# Editing an antibody Fv against ribosomal protein eS17

The target was small ribosomal subunit protein eS17, used with this sequence: MGKVRINVVKRTARKLLQMYPDLFTRDFEHNKKVVSQLIEVNSKKLRNQIAGYITHLKKVEERRQKVELREEYL

The starting binder was an antibody Fv: VH: EVQLVESGAEVKKPGSSVKVSCKASGYTKTPYLMHWVRQAPGQGLEWMGGILPKLQRAYYAQKFQGRVTITADESTSTAYMELSSLRSEDTAVYYCARGRSWDIMEADVWGQGTTVTVSS VL: QSALTQPASVSGSLGQSVTISCTGTSSDFGSSNYMSWYQQHPGKAPNLMIYENKKPSGVSNRFSGSKSGNTASLTISGLQAEDEADYYCSSFGAGMKVVFGGGTKLTVL

Folding the sequences together gives this model.
């Protein structure tokens, strides 16, 4: 039951980040504002969960890019 | 329910410009992505670009970069597509389209289409 | 940007099932897990049938979408006369690279 809502949060976050990679950063407060402008806010909890997961994915993406740049340098 | 009403048909000469409007009616407070898609007679669908009105952020297909300008006025719930330097190949039906809800960013609700004819 | 590849036409008899394919390159399709499908009757605007392996409200359960690798499929079961139309796949690539397939004309025999 809780996994279904978590899956919706993750799926939505991934789609938004894929479609609009230029709109998001590592800053949660910024991403929260952007999500509010991209989708209807039915629940502040849901909006915050989506923005939080986007922030997480953005941090993971930037960490992976640093690894890839080091590999190219070598 | 959201409905999209486009401006009327236009007949244009080569080298001129056309600006098609797309006004949303009904309940429209949901943030959305507005798409512009055209279809030449007997041909397939061709994505031209789109806009996020709340952010005033426009996106363009490479083919139309430099000839198309997409804008939106949130206060009137109206989006615009302007295509310049018209050629006979630009004769087509021009559609606006948007998602119906926040979880559908795809082109779910469509305008009726605006026929633009470019002839000398 | 590459177009998505669809067969130009397919046909089937009333009550049969048909499948329409849509193939993109890895650069156009990317790691996307889904495609969108549109139905268009003559003289009318397109109608969204499938998005993200889901159906908008009001779309018949006879329509289903699937994906394997860089190929998406629209399956229409229990063909009806009203299913005769043009069908387009569409993909959403990173950075708002939206692409349509060339379209498939479905004829119901």
């Amino acid at each position: 039951m809780g996994k279904v809502r978590i899956n919706v949060v993750k799926r939505t976050a991934r789609k938004l980040l894929q479609m609009y990679p230029d709109l998001f950063t590592r800053d949660f407060e910024h991403n929260k504002k952007v999500v509010s402008q991209l989708i209807e806010v039915n629940s502040k909890k849901l909006r915050n969960q989506i923005a939080g997961y986007i922030t997480h994915l953005k941090k993971v993406e930037e960490r992976r890019q640093k690894v890839e740049l080091r590999e190219e340098y070598l | 329910e959201v409905q999209l009403v486009e401006s009327g048909a236009e007949v244009k000469k080569p080298g001129s410009s056309v600006k098609v409007s797309c006004k949303a009616s009904g309940y429209t407070k949901t943030p959305y992505l507005m798409h512009w898609v055209r279809q030449a007679p007997g041909q397939g669908l061709e994505w031209m670009g789109g806009i996020l009105p709340k952010l005033q952020r426009a996106y363009y297909a490479q083919k139309f970069q430099g000839r198309v300008t997409i804008t939106a006025d949130e206060s009137t719930s109206t989006a615009y597509m302007e295509l310049s330097s018209l050629r006979s190949e630009d004769t087509a039906v021009y559609y606006c389209a948007r998602g119906r809800s926040w979880d559908i960013m795809e082109a779910d609700v469509w305008g009726q289409g605006t026929t633009v004819t470019v002839s000398s | 940007q590459s177009a998505l590849t669809q067969p130009a036409s397919v046909s089937g008899s009333l009550g049969q099932s048909v499948t329409i394919s849509c193939t993109g390159t890895s650069s156009d399709f990317g790691s996307s897990n889904y495609m969108s499908w549109y139905q268009q009757h003559p003289g009318k605007a397109p109608n969204l049938m499938i998005y993200e392996n889901k159906k908008p409200s009001g779309v018949s359960n006879r329509f289903s979408g699937s994906k394997s690798g860089n190929t998406a499929s629209l399956t229409i079961s229990g063909l009806q006369a009203e299913d005769e139309a043009d069908y387009y796949c569409s993909s959403f690539g990173a950075g708002m690279k939206v692409v349509f397939g060339g379209g498939t004309k479905l004829t119901v025999l």

The site was a mostly helical surface. One stretch of the target supplied Lys15, Leu16, Gln18, Met19, Tyr20 and Asp22, and another supplied Gln37, Leu38, Ile39 and Glu40. In the starting model, VH reached across both stretches, while VL lay mainly along the first.

Every structure and binding effect described here was predicted by computer, not measured. Binder residues are marked VH or VL, and unmarked residues belong to the target. Numbering runs sequentially along each chain rather than following an antibody scheme. Each candidate was built on the running best and compared with it, beginning with the starting design.

## The loops around Lys15, Tyr20 and Leu38

The first candidate changed VH serine 101 to proline and VL tyrosine 34 to phenylalanine, and predicted binding suffered. VH Ser101 had made no steady contact, while VL Tyr34 had rested against Lys15. The edits stiffened the backbone of CDR-H3 and took a hydroxyl off the VL ring, but the complex could not be modelled reliably, so no contact explained the loss.

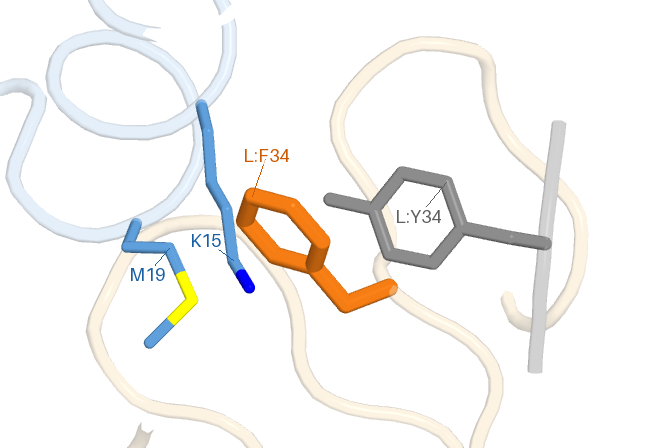
VL tyrosine 34 to phenylalanine, overlaid on the earlier pose, with the old side chain gray, the new one orange, and target Lys15 and Met19 blue. These views use one predicted model apiece and draw its polar contacts as dashes; the text follows the consensus of the predictions, so the two can differ.

Changing VH proline 31 to glutamine, VH leucine 52 to tyrosine and VH tyrosine 59 to methionine produced looser predicted binding than the running best. VH Pro31 had touched Gln37, Leu38 and Glu40, VH Leu52 had sat against Tyr20 and Leu38, and VH Tyr59 had met Tyr20 and hydrogen-bonded to Asp22. Methionine cannot replace that hydroxyl, though without a dependable pose any of the edits could have been responsible.

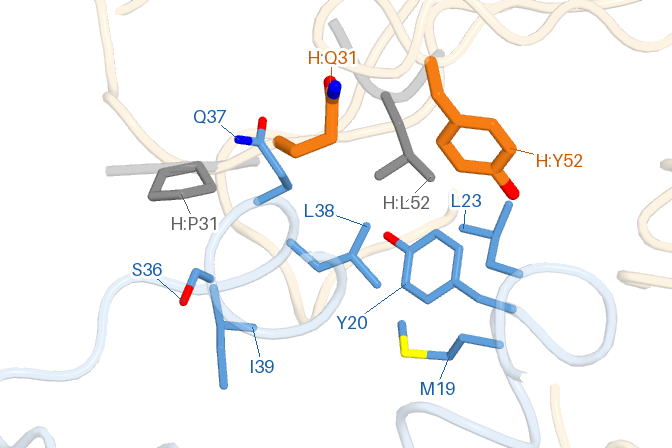
VH proline 31 to glutamine and VH leucine 52 to tyrosine, near target Tyr20, Gln37 and Leu38.

For VL asparagine 33 to aspartate with VL glycine 95 to asparagine, the computed verdict was strongly destabilizing. VL Asn33 had no stable partner on the target, but VL Gly95 had shared a backbone hydrogen bond with Gln18. The added charge or a reshaped CDR-L3 may have interfered, although the new residues could not be placed with confidence.

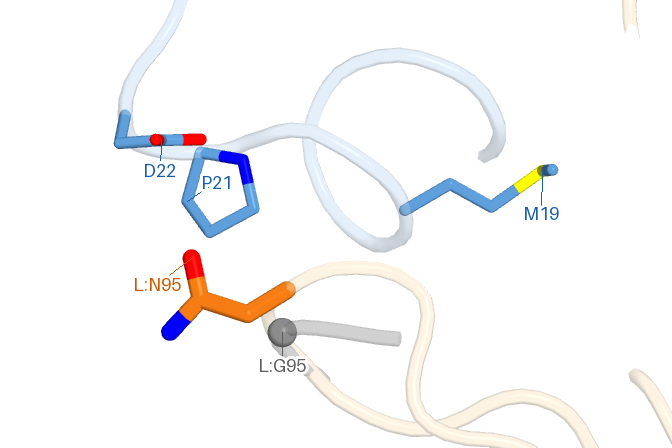
VL glycine 95 to asparagine, beside target Met19, Pro21 and Asp22.

When VH leucine 52 went to methionine and VH methionine 105 to arginine, modelled binding weakened. VH Met105 had lain against Lys15 and Leu16, so arginine would plausibly have brought a positive charge next to a lysine and a hydrophobic side chain. No reliable pose confirmed this or showed how VH Met52 fitted.

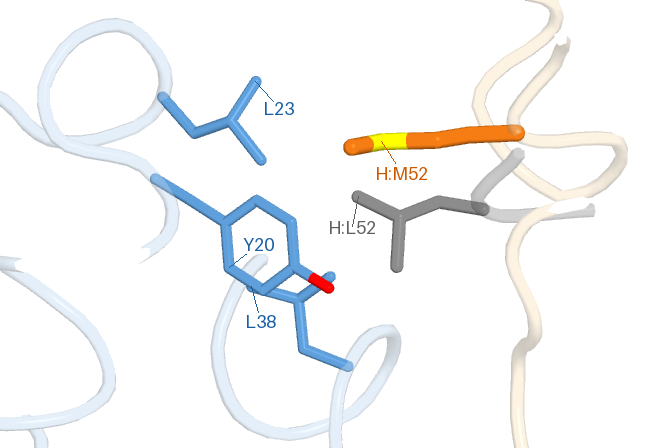
VH leucine 52 to methionine, with target Tyr20, Leu23 and Leu38.

Compared with the running best, VH leucine 52 to isoleucine plus VL glycine 95 to serine gave much looser predicted binding. Both edits were chemically modest, but one affected the packing on Tyr20 and Leu38 and the other a residue bonded to the Gln18 backbone. The new geometry was too uncertain to account for so large a drop.

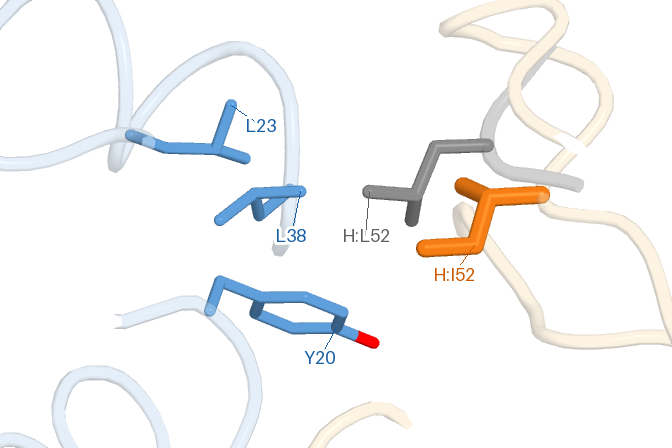
VH leucine 52 to isoleucine, with target Tyr20, Leu23 and Leu38.

The next candidate changed VH leucine 52 to lysine, VH leucine 55 to aspartate and VL tyrosine 34 to tryptophan, and the prediction was sharply destabilizing. Both leucines had touched Leu38, and burying charges against such a group is usually costly. That was a possible cause, as was the larger ring near Lys15, but no convincing complex emerged.

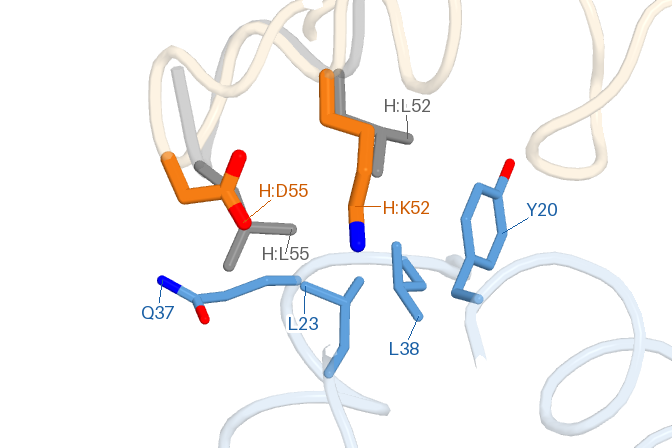
VH leucine 52 to lysine and VH leucine 55 to aspartate, overlaid on the earlier pose near target Tyr20, Gln37 and Leu38.

With VH tyrosine 59 to tryptophan and VL methionine 96 to tryptophan, predicted binding suffered badly. Both original residues had contacted Tyr20. Two bulky rings may have crowded it, and the hydroxyl that could bond to Asp22 was gone, though the model left the rings' positions unsettled.

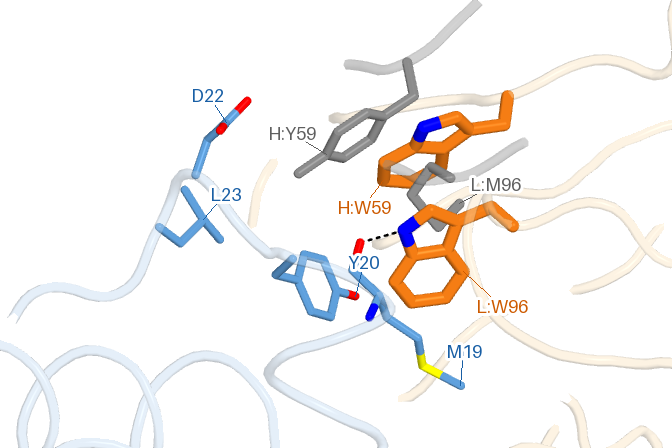
VL methionine 96 and VH tyrosine 59, each changed to tryptophan, around target Met19, Tyr20 and Asp22.

Editing VH tyrosine 59 to phenylalanine and VL phenylalanine 92 to arginine produced far looser computed binding than the running best. VL Phe92 had covered Met19 and made a backbone hydrogen bond to Gln18. With no trustworthy pose, chemistry suggested two costs: a charge beside Met19 and the loss of the VH Tyr59 bond to Asp22.

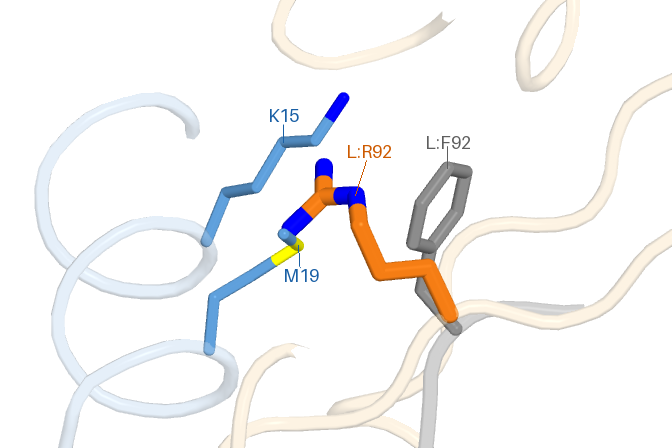
VL phenylalanine 92 to arginine, overlaid on the earlier pose near target Lys15 and Met19.

For VH lysine 54 to glutamate with VL serine 32 to tryptophan, the predicted verdict was heavily destabilizing. VH Lys54 had leaned on Gln37, and VL Ser32 had only grazed Gln18. The effects of the reversed charge and the added bulk could not be separated in the uncertain model, and the starting design remained the running best.

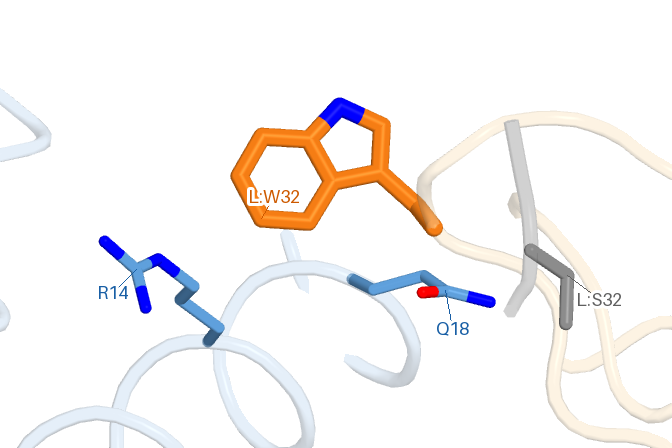
VL serine 32 to tryptophan, overlaid on the earlier pose near target Arg14 and Gln18.

## CDR-H3 and the neighbouring VL loops

When VH leucine 52 went to isoleucine, VH serine 101 to proline and VH tryptophan 102 to leucine, predicted binding improved. Where the serine had lacked a steady contact, VH Pro101 nestled against Tyr20 and Leu38 and made a backbone hydrogen bond to Tyr20. VH Trp102 had touched Thr12 and Ile39, whereas the leucine met Lys15, Leu16 and Ile39. VH Ile52 kept the contact with Tyr20 but not Leu38, and VH Arg100 gained a salt bridge to Glu40.

The proline and isoleucine had each appeared in a losing candidate, so context evidently mattered. Perhaps the smaller VH Leu102 let the loop settle onto the hydrophobic patch, but no candidate isolated that edit. All three were carried forward.

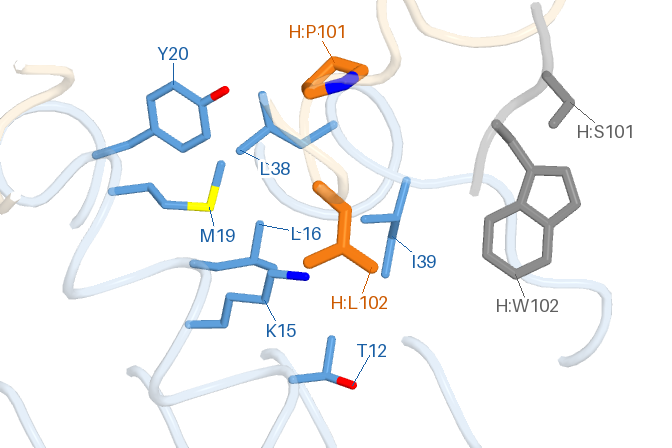
VH tryptophan 102 to leucine and VH serine 101 to proline, with the old binder overlaid on the new pose, near target Lys15, Leu16, Tyr20, Leu38 and Ile39.

Against this new running best, VL tyrosine 34 to phenylalanine plus VL glycine 95 to methionine produced tighter modelled binding. The backbone hydrogen bond at VL position 95 moved from Gln18 to Met19, and the methionine reached Asp22. VL Phe34 stayed on Lys15 but gave up a contact the tyrosine had by then made with Met19. Nearby, VL Ala94 gained packing on Met19, and VL Ser32 a backbone hydrogen bond to Lys15.

Both edits were kept. Glycine was therefore not essential at VL position 95, and the earlier losses with asparagine and serine might have reflected their polarity, their companion edits or the older CDR-H3.

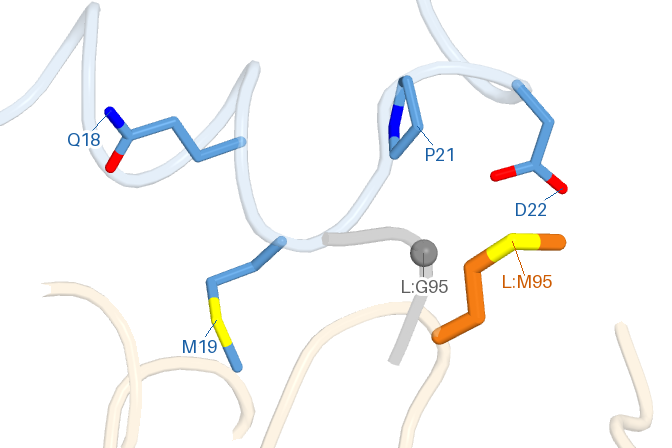
VL glycine 95 to methionine, beside target Gln18, Met19, Pro21 and Asp22.

For VH leucine 33 to valine with VL phenylalanine 34 to methionine, the computed verdict was stabilizing. VH position 33 only brushed Tyr20 before and after, and VL Met34 touched Lys15 less than the ring had. The gains appeared elsewhere, with VH Leu102 on Met19 and VL Met96 on Tyr20, suggesting that slimmer side chains let their neighbours close in. Both edits joined the running best.

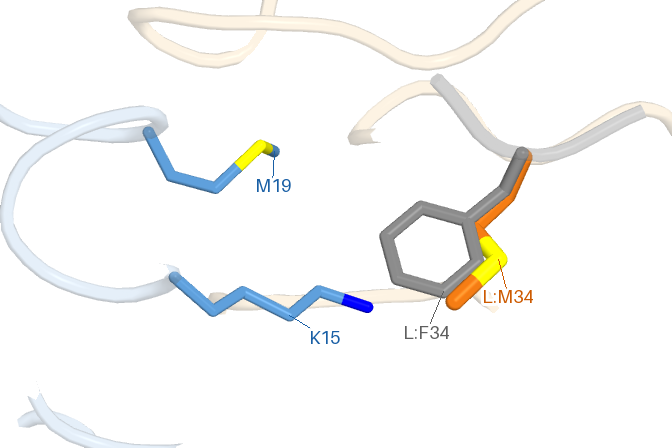
VL phenylalanine 34 to methionine, near target Lys15 and Met19.

## CDR-H2 and CDR-L3 around Met19 and Asp22

With VH tyrosine 59 to asparagine and VL alanine 94 to tyrosine, predicted binding fell steeply. VH Tyr59 had packed against Tyr20 and Asp22 and hydrogen-bonded to the latter, while the shorter asparagine held no lasting contact. VL Tyr94 lay on Pro21 in place of the alanine's contact with Met19, so both edits plausibly loosened the grip on this stretch.

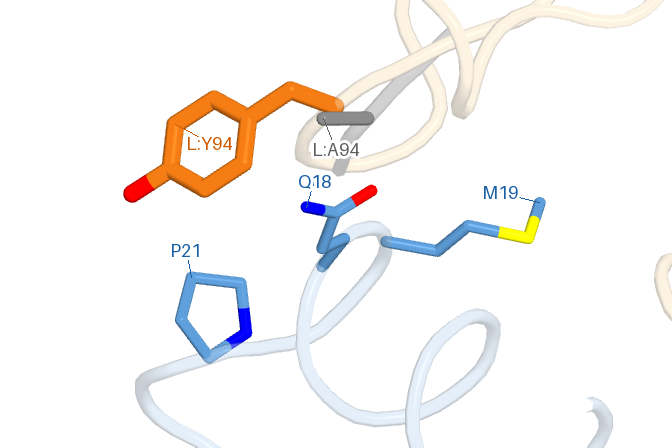
VL alanine 94 to tyrosine, near target Gln18, Met19 and Pro21.

Changing VH leucine 55 to phenylalanine and VL phenylalanine 92 to arginine gave looser predicted binding than the running best. VH Phe55 added Leu23, Val34 and Leu38 to the leucine's contact with Gln37, and VL Arg92 kept Met19 while hydrogen-bonding to Tyr20. However, VL Met96 lost its hold on Tyr20. That loss, or the cost of partly burying a charge, may have outweighed the new contacts.

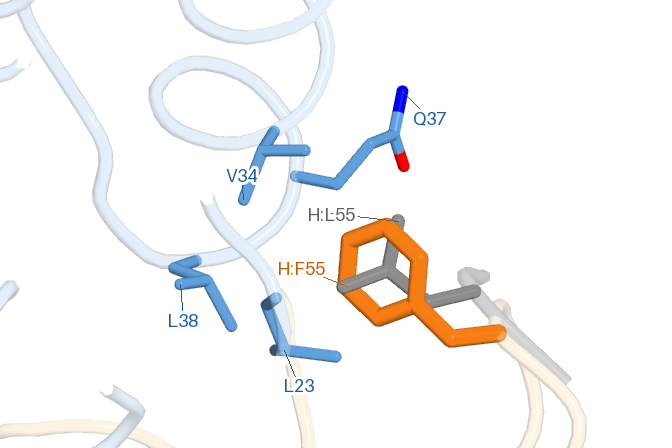
VH leucine 55 to phenylalanine, among target Leu23, Val34, Gln37 and Leu38.

For VH tyrosine 59 to phenylalanine with VL alanine 94 to isoleucine, the prediction was strongly destabilizing. VH Phe59 touched Tyr20 and Leu23 but had no hydroxyl for Asp22. VL Ile94 lost Met19 and only skimmed Gln18. The result was consistent with an important hydrogen bond to Asp22, although the bulkier VL residue could have shared the blame.

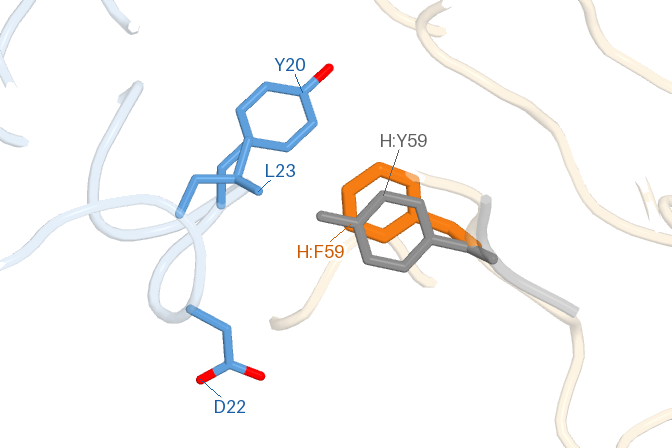
VH tyrosine 59 to phenylalanine, with target Tyr20, Asp22 and Leu23.

When VH tyrosine 59 went to tryptophan and VL glycine 93 to glutamate, computed binding suffered. The tryptophan also met Tyr20 and Leu23 without bonding to Asp22, and VL Glu93 lost the glycine's faint touch on Met19.

Contacts shifted elsewhere too. Lys15 gained a backbone hydrogen bond with VH Leu102 and a salt bridge with VH Asp103, and VH Ile104 reached Met19. Meanwhile, VH Pro101 stopped packing on Tyr20, and VH Leu102 and VL Ala94 both left Met19. The gains apparently did not repay the losses.

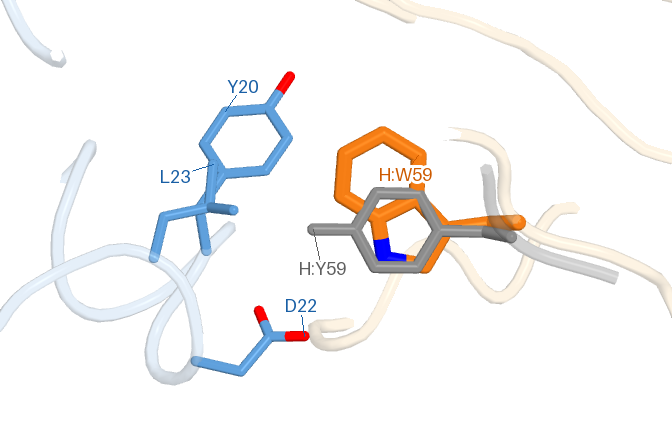
VH tyrosine 59 to tryptophan, with target Tyr20, Asp22 and Leu23.

## The Gln37 to Glu40 stretch and the CDR-L1 edge

Relative to the running best, VH isoleucine 52 to arginine, VH leucine 55 to tyrosine and VL serine 32 to glycine produced much looser predicted binding. VH Ile52 had by now been resting on both Tyr20 and Leu38, VH Leu55 on Gln37, and VL Ser32 very lightly on Lys15, Gln18 and Met19. A long, charged arginine probably suited the isoleucine's hydrophobic spot poorly, but there was no dependable pose to check.

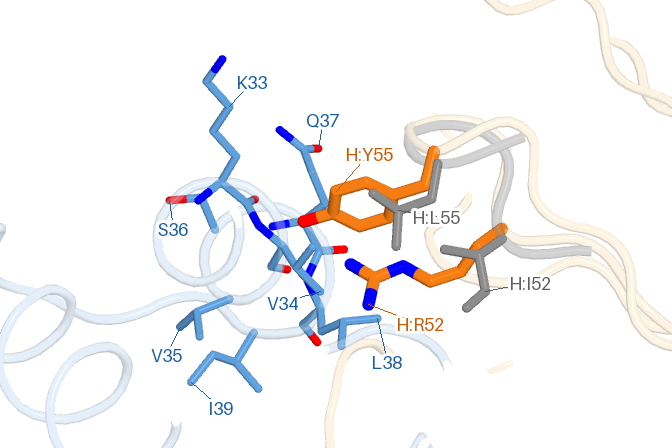
VH isoleucine 52 to arginine and VH leucine 55 to tyrosine, overlaid on the earlier pose near target Val34, Gln37 and Leu38.

For VH threonine 30 to arginine with VL serine 32 to tyrosine, the computed verdict was roughly neutral. Both original residues had scarcely reached the target. VH Arg30 formed a salt bridge with Glu40, and VL Tyr32 lay across Lys15, Gln18 and Met19. At the edge of an interface, such contacts may only just repay the cost of displacing water and fixing side chains in place. Neither edit was kept.

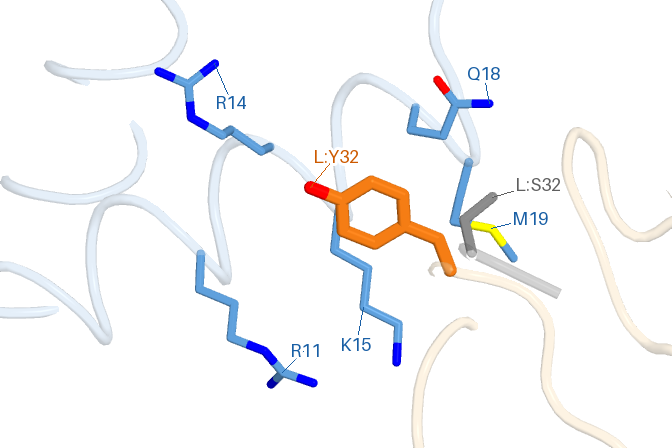
VL serine 32 to tyrosine, near target Lys15, Gln18 and Met19.

## The whole interface

The best design overall was this Fv: VH: EVQLVESGAEVKKPGSSVKVSCKASGYTKTPYVMHWVRQAPGQGLEWMGGIIPKLQRAYYAQKFQGRVTITADESTSTAYMELSSLRSEDTAVYYCARGRPLDIMEADVWGQGTTVTVSS VL: QSALTQPASVSGSLGQSVTISCTGTSSDFGSSNMMSWYQQHPGKAPNLMIYENKKPSGVSNRFSGSKSGNTASLTISGLQAEDEADYYCSSFGAMMKVVFGGGTKLTVL

It differed from the start at VH Val33, VH Ile52, VH Pro101, VH Leu102, VL Met34 and VL Met95. Its predicted binding was far better than that of the starting design, and its interface was modelled with moderate confidence.

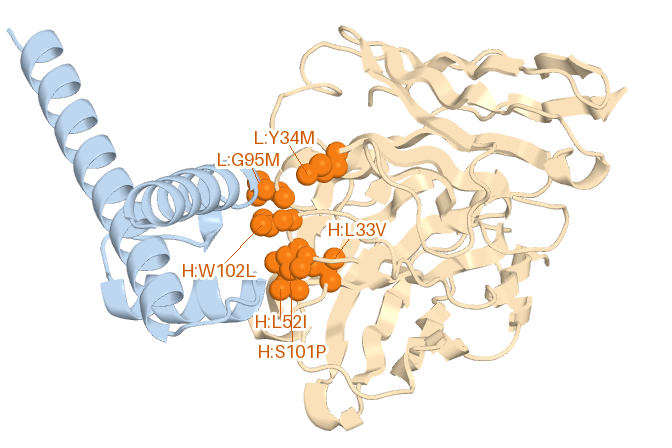
The final complex, with the target pale blue, the binder pale orange and the side chains that differ from the start as orange spheres.

The predictions favored compact hydrophobic side chains over the patch formed by Leu16, Met19, Tyr20, Leu38 and Ile39. VH Ile52, VH Pro101 and VH Leu102 covered it, with VH Pro31 along Gln37 to Glu40. From the other chain, VL Phe92 and the small VL Ala94 held Met19, VL Met96 met Tyr20, and VL Met95 bonded to the Met19 backbone. At Asp22, the favored partners were polar: a salt bridge from VH Arg57 and a hydrogen bond from VH Tyr59. Every candidate that replaced that tyrosine was predicted to bind less well.

The predictions went against candidates that put charges at hydrophobic contacts (VH positions 52, 55 and 105 and VL position 92) or bulk at VL positions 94 and 96, and extra contacts at the edge brought no clear gain. Because edits always came in groups, these preferences are inferences, but together they favored a binder that fitted closely around Met19 and Tyr20 and kept its tyrosine hydroxyl on Asp22.